Mutations in a minibinder against a Shimazuella PqqD family protein

The target is a PqqD family peptide modification chaperone from Shimazuella, or possibly one domain of it. The site is an exposed strand edge, flanked by neighbouring strands on one side and helices on the other.

Target sequence: MSYQLHPEVKWSEVQGDHSLLDKRTGEYFGLNRTGGIVFTSLLTSKSDPEALDLVAKALHAPMEAVESMFHSFRDELLEKEILIQPKIRE

Starting 73-residue binder: MKKKKKKKKLSGGDWFSVRLLGIQDDEEIIKILRKIYAGMAEVGISEKTREALLKLAEKHIREYIEEQKKKKQ

Backbone model:
């Protein structure tokens, strides 16, 4: 199951660091390189296991070293609806 | 009941958030940008990218504020 960026979130990237602006809530987010890797891996992968694998590879770390951070940040992005699943109305 | 207050500004060490509440003029925009810059430093965004990313943030924040003004009228 893949994720999409909420249409009301503006996304910018410079050299692996990211900013997001949620135009619904007026909340700005800044992501360092690690946070950006998690964010983009979730957007480009077909599943959470695939995204986690990409994160581990990009950080040159074993999965168990990044798994907790990955799930925590993914859950935050979903809770704030920055990332959404495409089946909400379809 | 104990409350933890230190989590709200920065979370997880790899990202942060700032709310854009009550922005009406350039002075408040500058204050928000200072908070954003501080957050970038705290999560370790490099100095090289902070200024470029901050310029993009300012552009998007100003667009956001203009859109909100139109909606309130």
């Amino acid at each position: 199951m893949s994720y999409q960026l909420h249409p009301e979130v503006k996304w910018s990237e410079v050299q692996g660091d990211h900013s997001l602006l949620d135009k619904r809530t007026g909340e700005y987010f800044g992501l360092n390189r690690t946070g950006g890797i998690v964010f983009t891996s979730l957007l480009t992968s077909k599943s959470d296991p695939e995204a986690l694998d990409l994160v581990a590879k990009a950080l040159h770390a074993p999965m168990e070293a990044v798994e907790s951070m990955f799930h925590s940040f993914r859950d935050e992005l979903l809770e704030k609806e920055i990332l959404i699943q495409p089946k909400i109305r379809e | 009941m104990k409350k933890k207050k230190k989590k709200k500004k920065l979370s997880g060490g790899d990202w942060f958030s700032v709310r854009l509440l009550g922005i009406q003029d350039d002075e408040e925009i500058i204050k928000i940008l200072r908070k954003i810059y501080a957050g970038m430093a705290e999560v370790g965004i490099s100095e090289k990218t902070r200024e470029a990313l901050l310029k993009l943030a300012e552009k998007h924040i100003r667009e956001y504020i203009e859109e909100q003004k139109k909606k309130k009228q």

All structures here are computed, and each outcome is a prediction about binding rather than a measurement. Initially, binder residues 14 to 20 pair through their backbone with target residues 26 to 32, while the binder's two helices cover the adjacent sheet. Each design is made from the current lead, at first the starting binder, and compared with it. Mutations always refer to the binder.

Val18 to Asp, Leu53 to Met and Ala57 to Leu together rank far worse. No reliable complex emerges, so the new contacts are unknown. Val18 and Ala57 both meet target Tyr28 in the lead, and added charge or bulk there may be hard to accommodate.

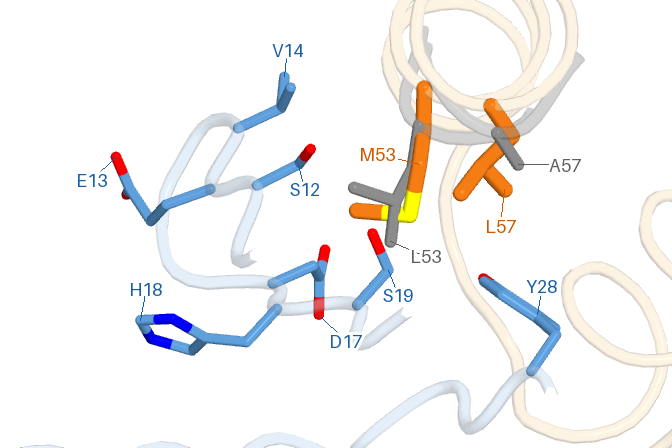
Leu53 to Met and Ala57 to Leu near target Val14, Asp17 and Tyr28, with old side chains gray, new ones orange and target residues blue. Only one of the repeated predictions is pictured each time, with dashes for its possible hydrogen bonds; the discussion ignores those that don't recur across predictions.

Ser17 to Pro, Ile45 to Arg and His60 to Leu are predicted to impair binding severely, again without a dependable pose. Proline tends to distort a strand, arginine puts charge where Ile45 rests against target Leu31, and leucine cannot keep the hydrogen bond from His60 to target Ser12. Any could contribute.

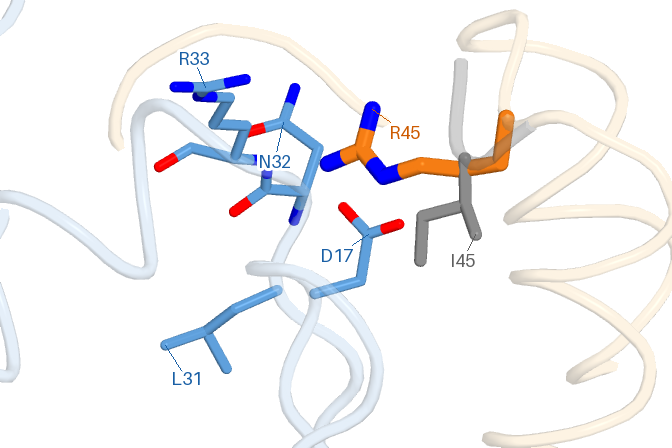
Ile45 to Arg, overlaid on the lead's pose, with target Asp17, Leu31 and Asn32.

With Asp14 to Glu, Phe16 to His and Leu53 to Ile, the design ranks far lower and cannot be placed with confidence. Asp14 normally hydrogen-bonds to target Asn32, and Phe16 covers target Tyr28 and Gly30. A longer acid or a more polar ring may fit poorly.

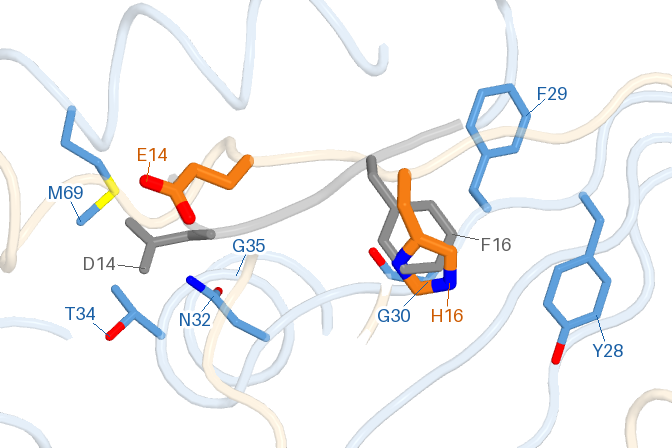
Asp14 to Glu and Phe16 to His with target Tyr28, Gly30, Asn32 and Thr34.

Val18 to Leu, Leu53 to Lys and Glu67 to Ala are expected to hurt greatly. The pose is uncertain, but lysine brings charge to a position that touches hydrophobic target Val14, and alanine cannot form the salt bridge that Glu67 makes with target Lys23.

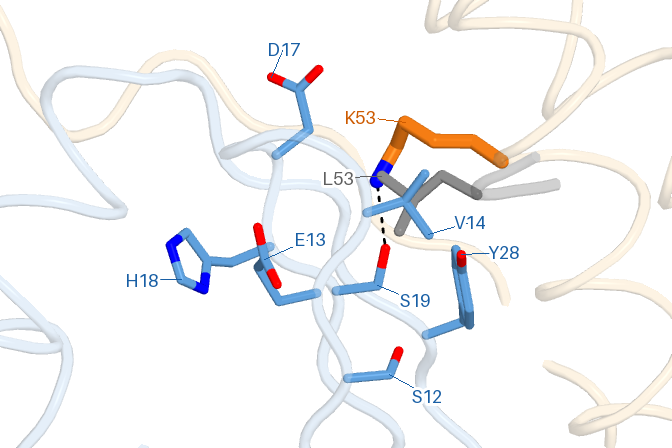
Leu53 to Lys with target Val14, Asp17 and Ser19.

Ser17 to Met, Leu21 to Arg and Thr49 to Asn rank better and become the current lead. Met17 gives up a hydrogen bond to target Glu27 but still lies against it and Phe29, offering more nonpolar surface. Binder Arg19 now forms a salt bridge with that glutamate. Asn49 keeps the hydrogen bond to target Asp17, and position 21 makes no lasting contact before or after. No single mutation can be credited.

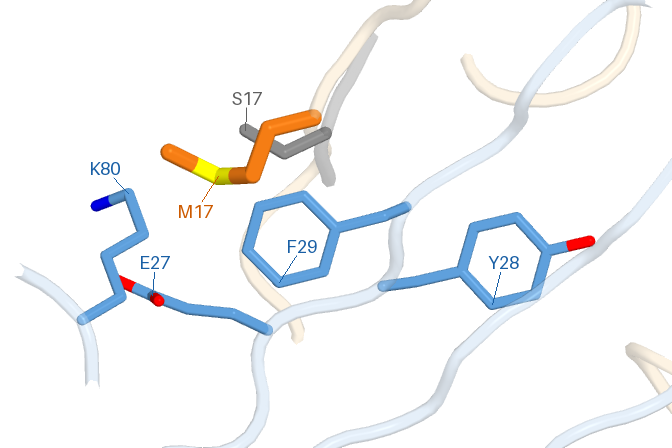
Ser17 to Met with target Glu27 and Phe29.

The design carrying Val43 to Asn, Asn49 to His and His60 to Lys ranks worse. Asn43 hydrogen-bonds to the backbone of target Gly30 and Leu31, and His49 adds a bond to target Gln15, while Lys60 stays beside target Lys10. However, the hold on target Asn32 by binder Asp14, position 43 and Ile45 loosens, which may outweigh the gains.

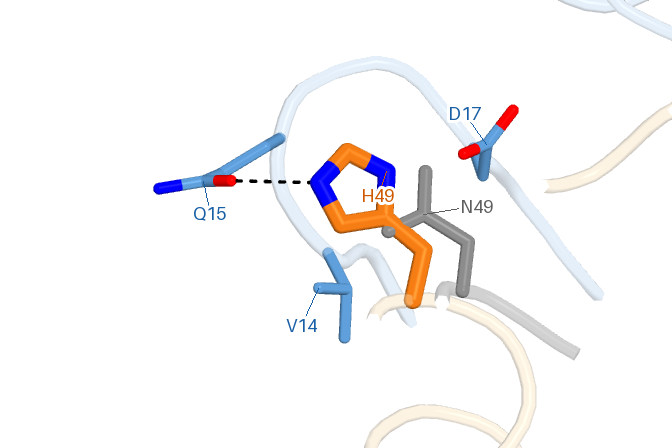
Asn49 to His with target Val14, Gln15 and Asp17.

Leu10 to Ile, Asp14 to Pro and Trp15 to Gly are predicted to impair binding. Glycine vacates the patch that Trp15 covers, formed by target Phe29, Leu31, Phe73 and Glu76. Ile10 moves onto part of it, apparently without compensating. Pro14 keeps the backbone bond to target Asn32 but loses the side-chain one.

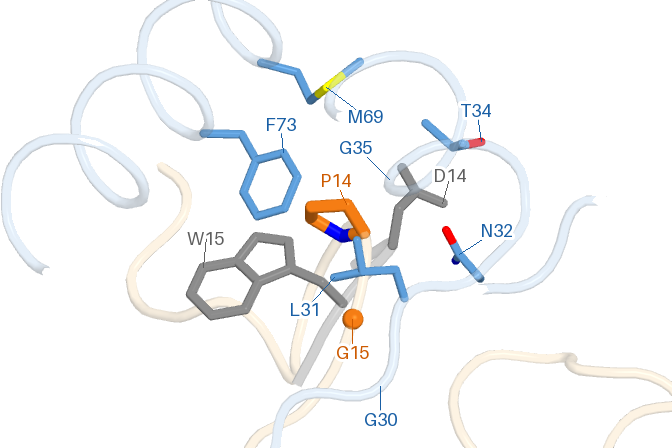
Asp14 to Pro and Trp15 to Gly with target Leu31, Asn32 and Phe73.

Phe16 to Tyr, Met17 to Ile and Leu56 to Ser rank lower. Tyr16 and Ile17 preserve their predecessors' contacts, and Ser56 gains a hydrogen bond to target Ser12. The cost may be indirect, since binder Asp14 loses its side-chain bond to target Asn32 and its contact with Thr34.

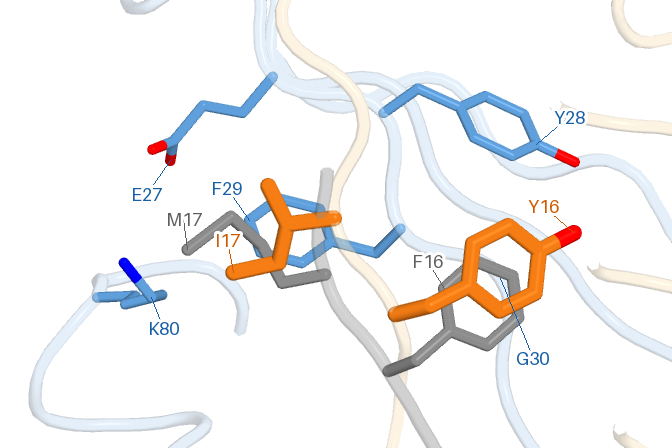
Met17 to Ile and Phe16 to Tyr with target Glu27, Tyr28, Phe29 and Gly30.

A large loss in predicted binding follows Asp14 to Pro, Phe16 to Val and Tyr64 to Trp. Val16 no longer reaches target Tyr28, and Pro14, Val43 and Ile45 all give up contacts with target Asn32. Trp64 adds a hydrogen bond to the backbone of target Lys23, but the design thins out the centre of the interface.

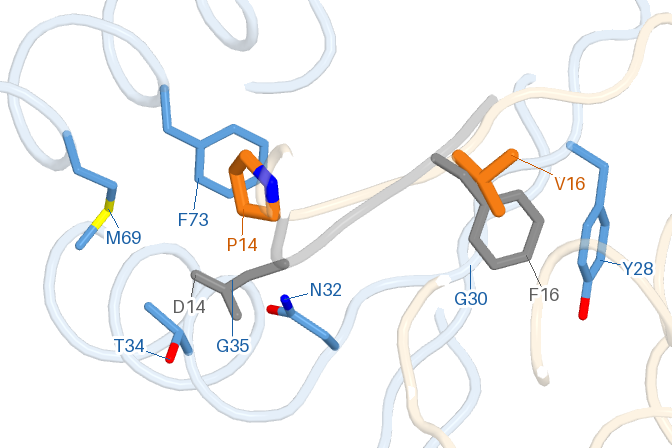
Asp14 to Pro and Phe16 to Val with target Tyr28, Gly30 and Asn32.

Leu10 to Phe, Asp14 to Gln and Leu53 to Ala are expected to hurt. Phe10 finds target Ala61 and Val66, but Gln14 holds target Asn32 only through its backbone. Ala53 is too short to cover target Val14 and Asp17 as leucine does, probably leaving a gap.

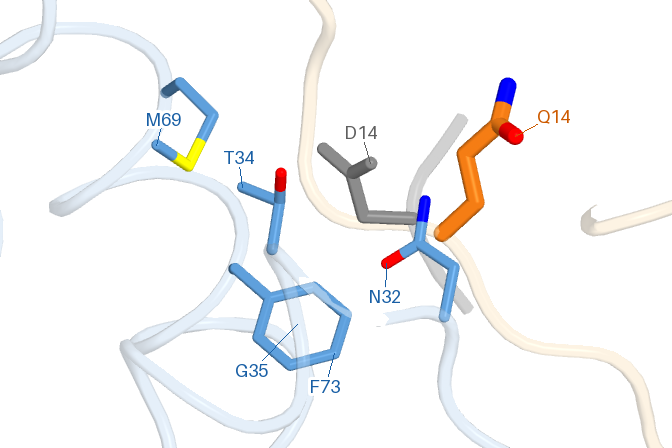
Asp14 to Gln with target Asn32 and Thr34.

Lys4 to Phe, Leu53 to Met and Tyr64 to Trp rank higher, and all are carried into the current lead. Flexible Met53 retains target Val14 and Asp17 and also reaches His18. The larger ring of Trp64 adds contact with target Leu21 and a hydrogen bond to the Lys23 backbone. Position 4 has no persistent target contact. Met53 and Trp64 each appeared in a much poorer design, which suggests that their companions caused those losses.

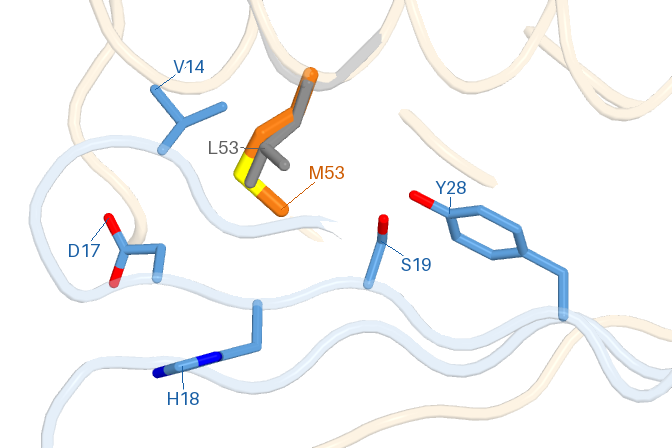
Leu53 to Met with target Val14, Asp17 and His18.

Combining Trp15 to Met, Gly39 to Ala and Lys59 to Ile gives a design that ranks worse. Met15 keeps the tryptophan's partners and extends to target Leu77, Lys80 and Ile82, while positions 39 and 59 stay off the interface. Binder Val43 and Ile45 lose contacts with target Asn32, perhaps because Ala39 shifts the nearby helix end.

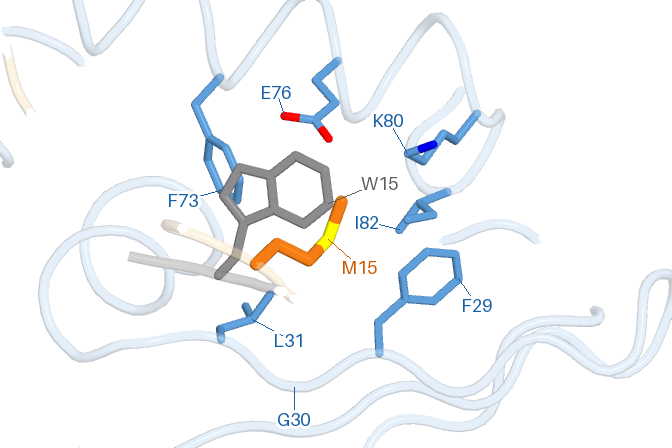
Trp15 to Met with target Phe29, Leu31, Phe73 and Ile82.

Trp15 to Thr, Val43 to Thr and His60 to Glu are predicted to impair binding. Small, polar Thr15 touches target Leu31 and Phe73 but not Phe29 or Glu76, and Thr43 keeps only its backbone bond to target Asn32. A new hydrogen bond from Glu60 to target Ser12 seems insufficient to offset the lost packing.

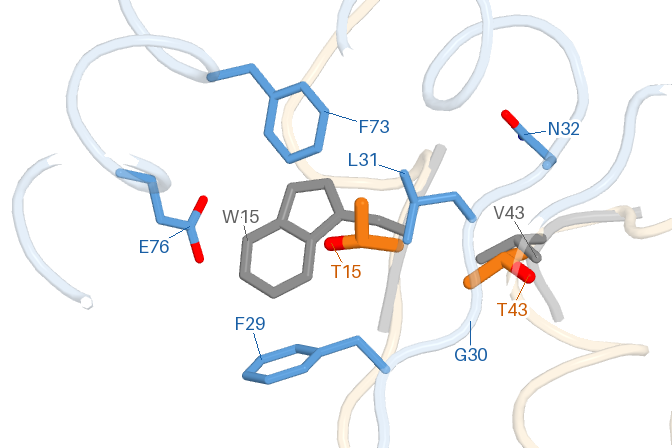
Trp15 to Thr and Val43 to Thr with target Phe29, Leu31, Asn32 and Phe73.

Trp15 to Ile, His60 to Gln and Trp64 to Phe rank lower. Ile15 is hydrophobic but falls short of target Glu76. Phe64 packs like tryptophan yet lacks the ring NH to bond with the target Lys23 backbone. Gln60 trades contact with target Lys10 for a hydrogen bond to Ser12.

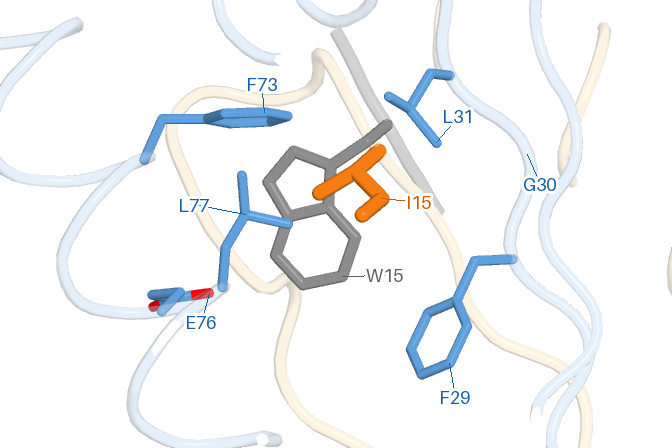
Trp15 to Ile with target Phe29, Leu31, Phe73 and Glu76.

Trp15 to Glu, Leu20 to Gln and Glu67 to Tyr rank far worse. Glu15 abandons target Phe29 and Leu31 and sits near the like charge of Glu76, a probable penalty. Gln20 replaces backbone pairing with target Gly26 by a side-chain bond. Position 67 remains peripheral.

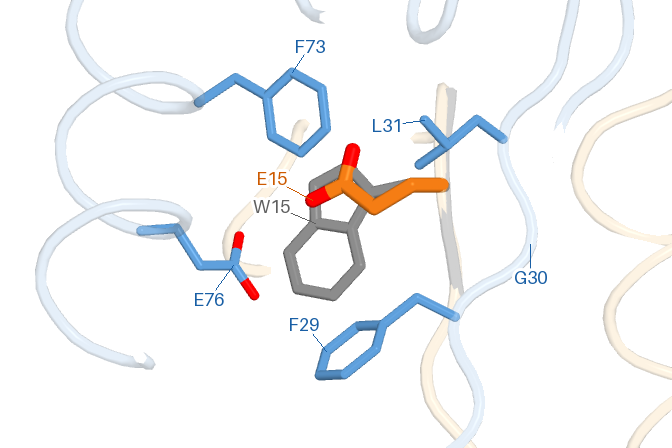
Trp15 to Glu with target Phe29, Leu31, Phe73 and Glu76.

With Trp15 to Met, Arg19 to Ser and Val43 to Ile, the ranking is essentially unchanged and the current lead stays. Met15 covers the same patch as tryptophan, and Ile43 keeps its hold on target Asn32 while adding Leu31. Ser19 loses the salt bridge to target Glu27, so that bridge is either dispensable or compensated here.

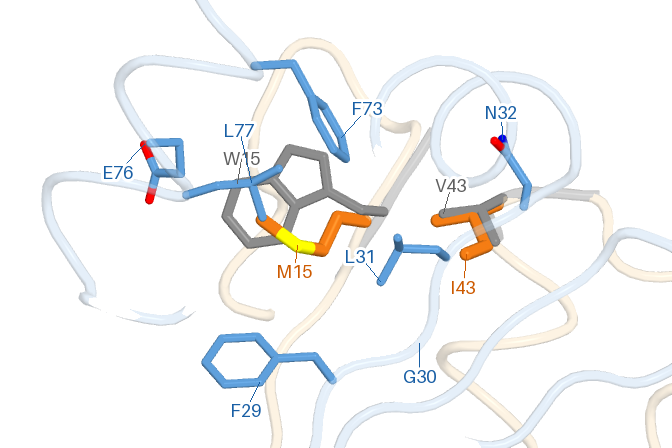
Trp15 to Met and Val43 to Ile with target Phe29, Leu31, Asn32 and Phe73.

Ile36 to Arg, Glu67 to Asp and Gln68 to Tyr are expected to hurt badly. Ile36 rests on target Tyr28, whereas Arg36 leaves the interface and binder Leu20, Leu33 and Tyr37 meet that ring instead, suggesting a rearranged core. Positions 67 and 68 lose only glancing contacts with target Lys23.

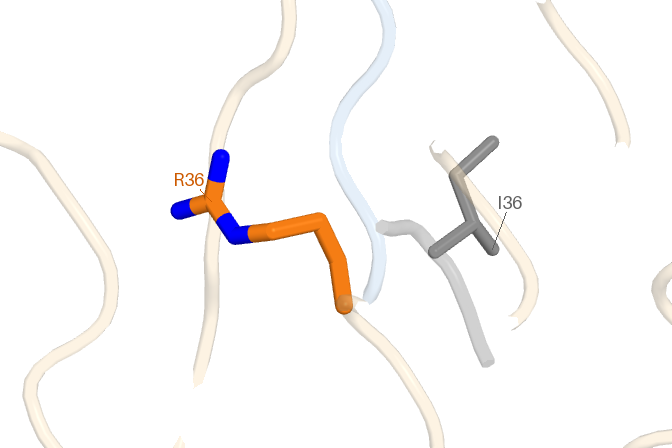
Ile36 to Arg, with the lead overlaid on the new pose and no target residue near enough to draw.

The design with Met17 to Ser, Val18 to Ala and Met53 to Leu ranks worse. Ser17 regains its hydrogen bond to target Glu27 and Ala18 keeps the strand pairing, but Leu53 no longer reaches target His18. Binder Trp15 also slips off target Phe29 and Glu76, so the smaller strand residues may support it less well.

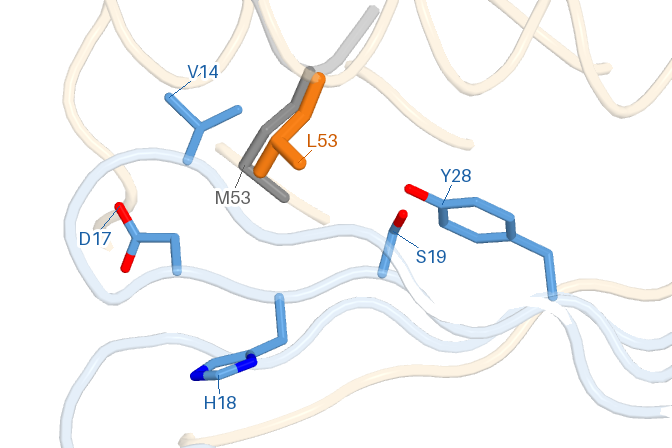
Met53 to Leu with target Val14, Asp17 and His18.

Val18 to Met, Asn49 to Ile and Met53 to Leu rank lower. Met18 preserves the backbone bond to target Tyr28, and this time Leu53 matches methionine's contacts. The clearest loss is at Ile49, which cannot make asparagine's hydrogen bonds to target Asp17 and the Val14 backbone.

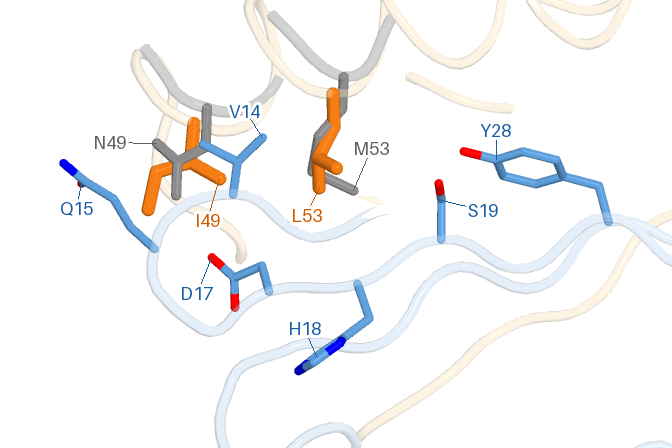
Met53 to Leu and Asn49 to Ile with target Val14, Gln15 and Asp17.

The best design overall carries Lys4 to Phe, Ser17 to Met, Leu21 to Arg, Thr49 to Asn, Leu53 to Met and Tyr64 to Trp. It ranks far better than the start, and its interface is predicted with confidence.

Final sequence: MKKFKKKKKLSGGDWFMVRLRGIQDDEEIIKILRKIYAGMAEVGISEKNREAMLKLAEKHIREWIEEQKKKKQ

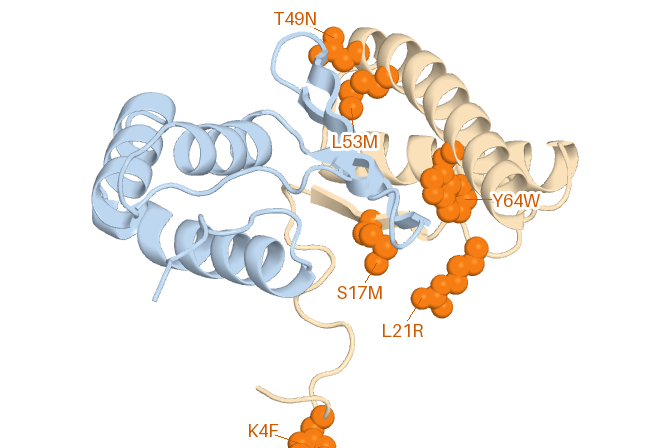
The final complex, with the target pale blue, the binder pale orange and side chains that differ from the start as orange spheres.

Because mutations always come in groups, preferences at single positions are inferences. The predictions favor a binder strand paired with target Gly26, Tyr28, Gly30 and Asn32. Along it, they favor Asp14 bonded to target Asn32, a large nonpolar residue at 15 (Trp, or possibly Met) over target Phe29, Leu31 and Phe73, then Phe16, Met17 and Val18. Around it, they favor Ile36 on target Tyr28, Val or Ile at 43 and Ile45 by target Asn32, Asn49 bonded to target Asp17, Met53 over target Val14, and Trp64 at the target Lys23 loop. They disfavor proline in or beside the strand, small or acidic residues at 15, charge at 18, 36, 45 or 53, and extra hydrogen bonds gained at the expense of packing or of the hold on target Asn32.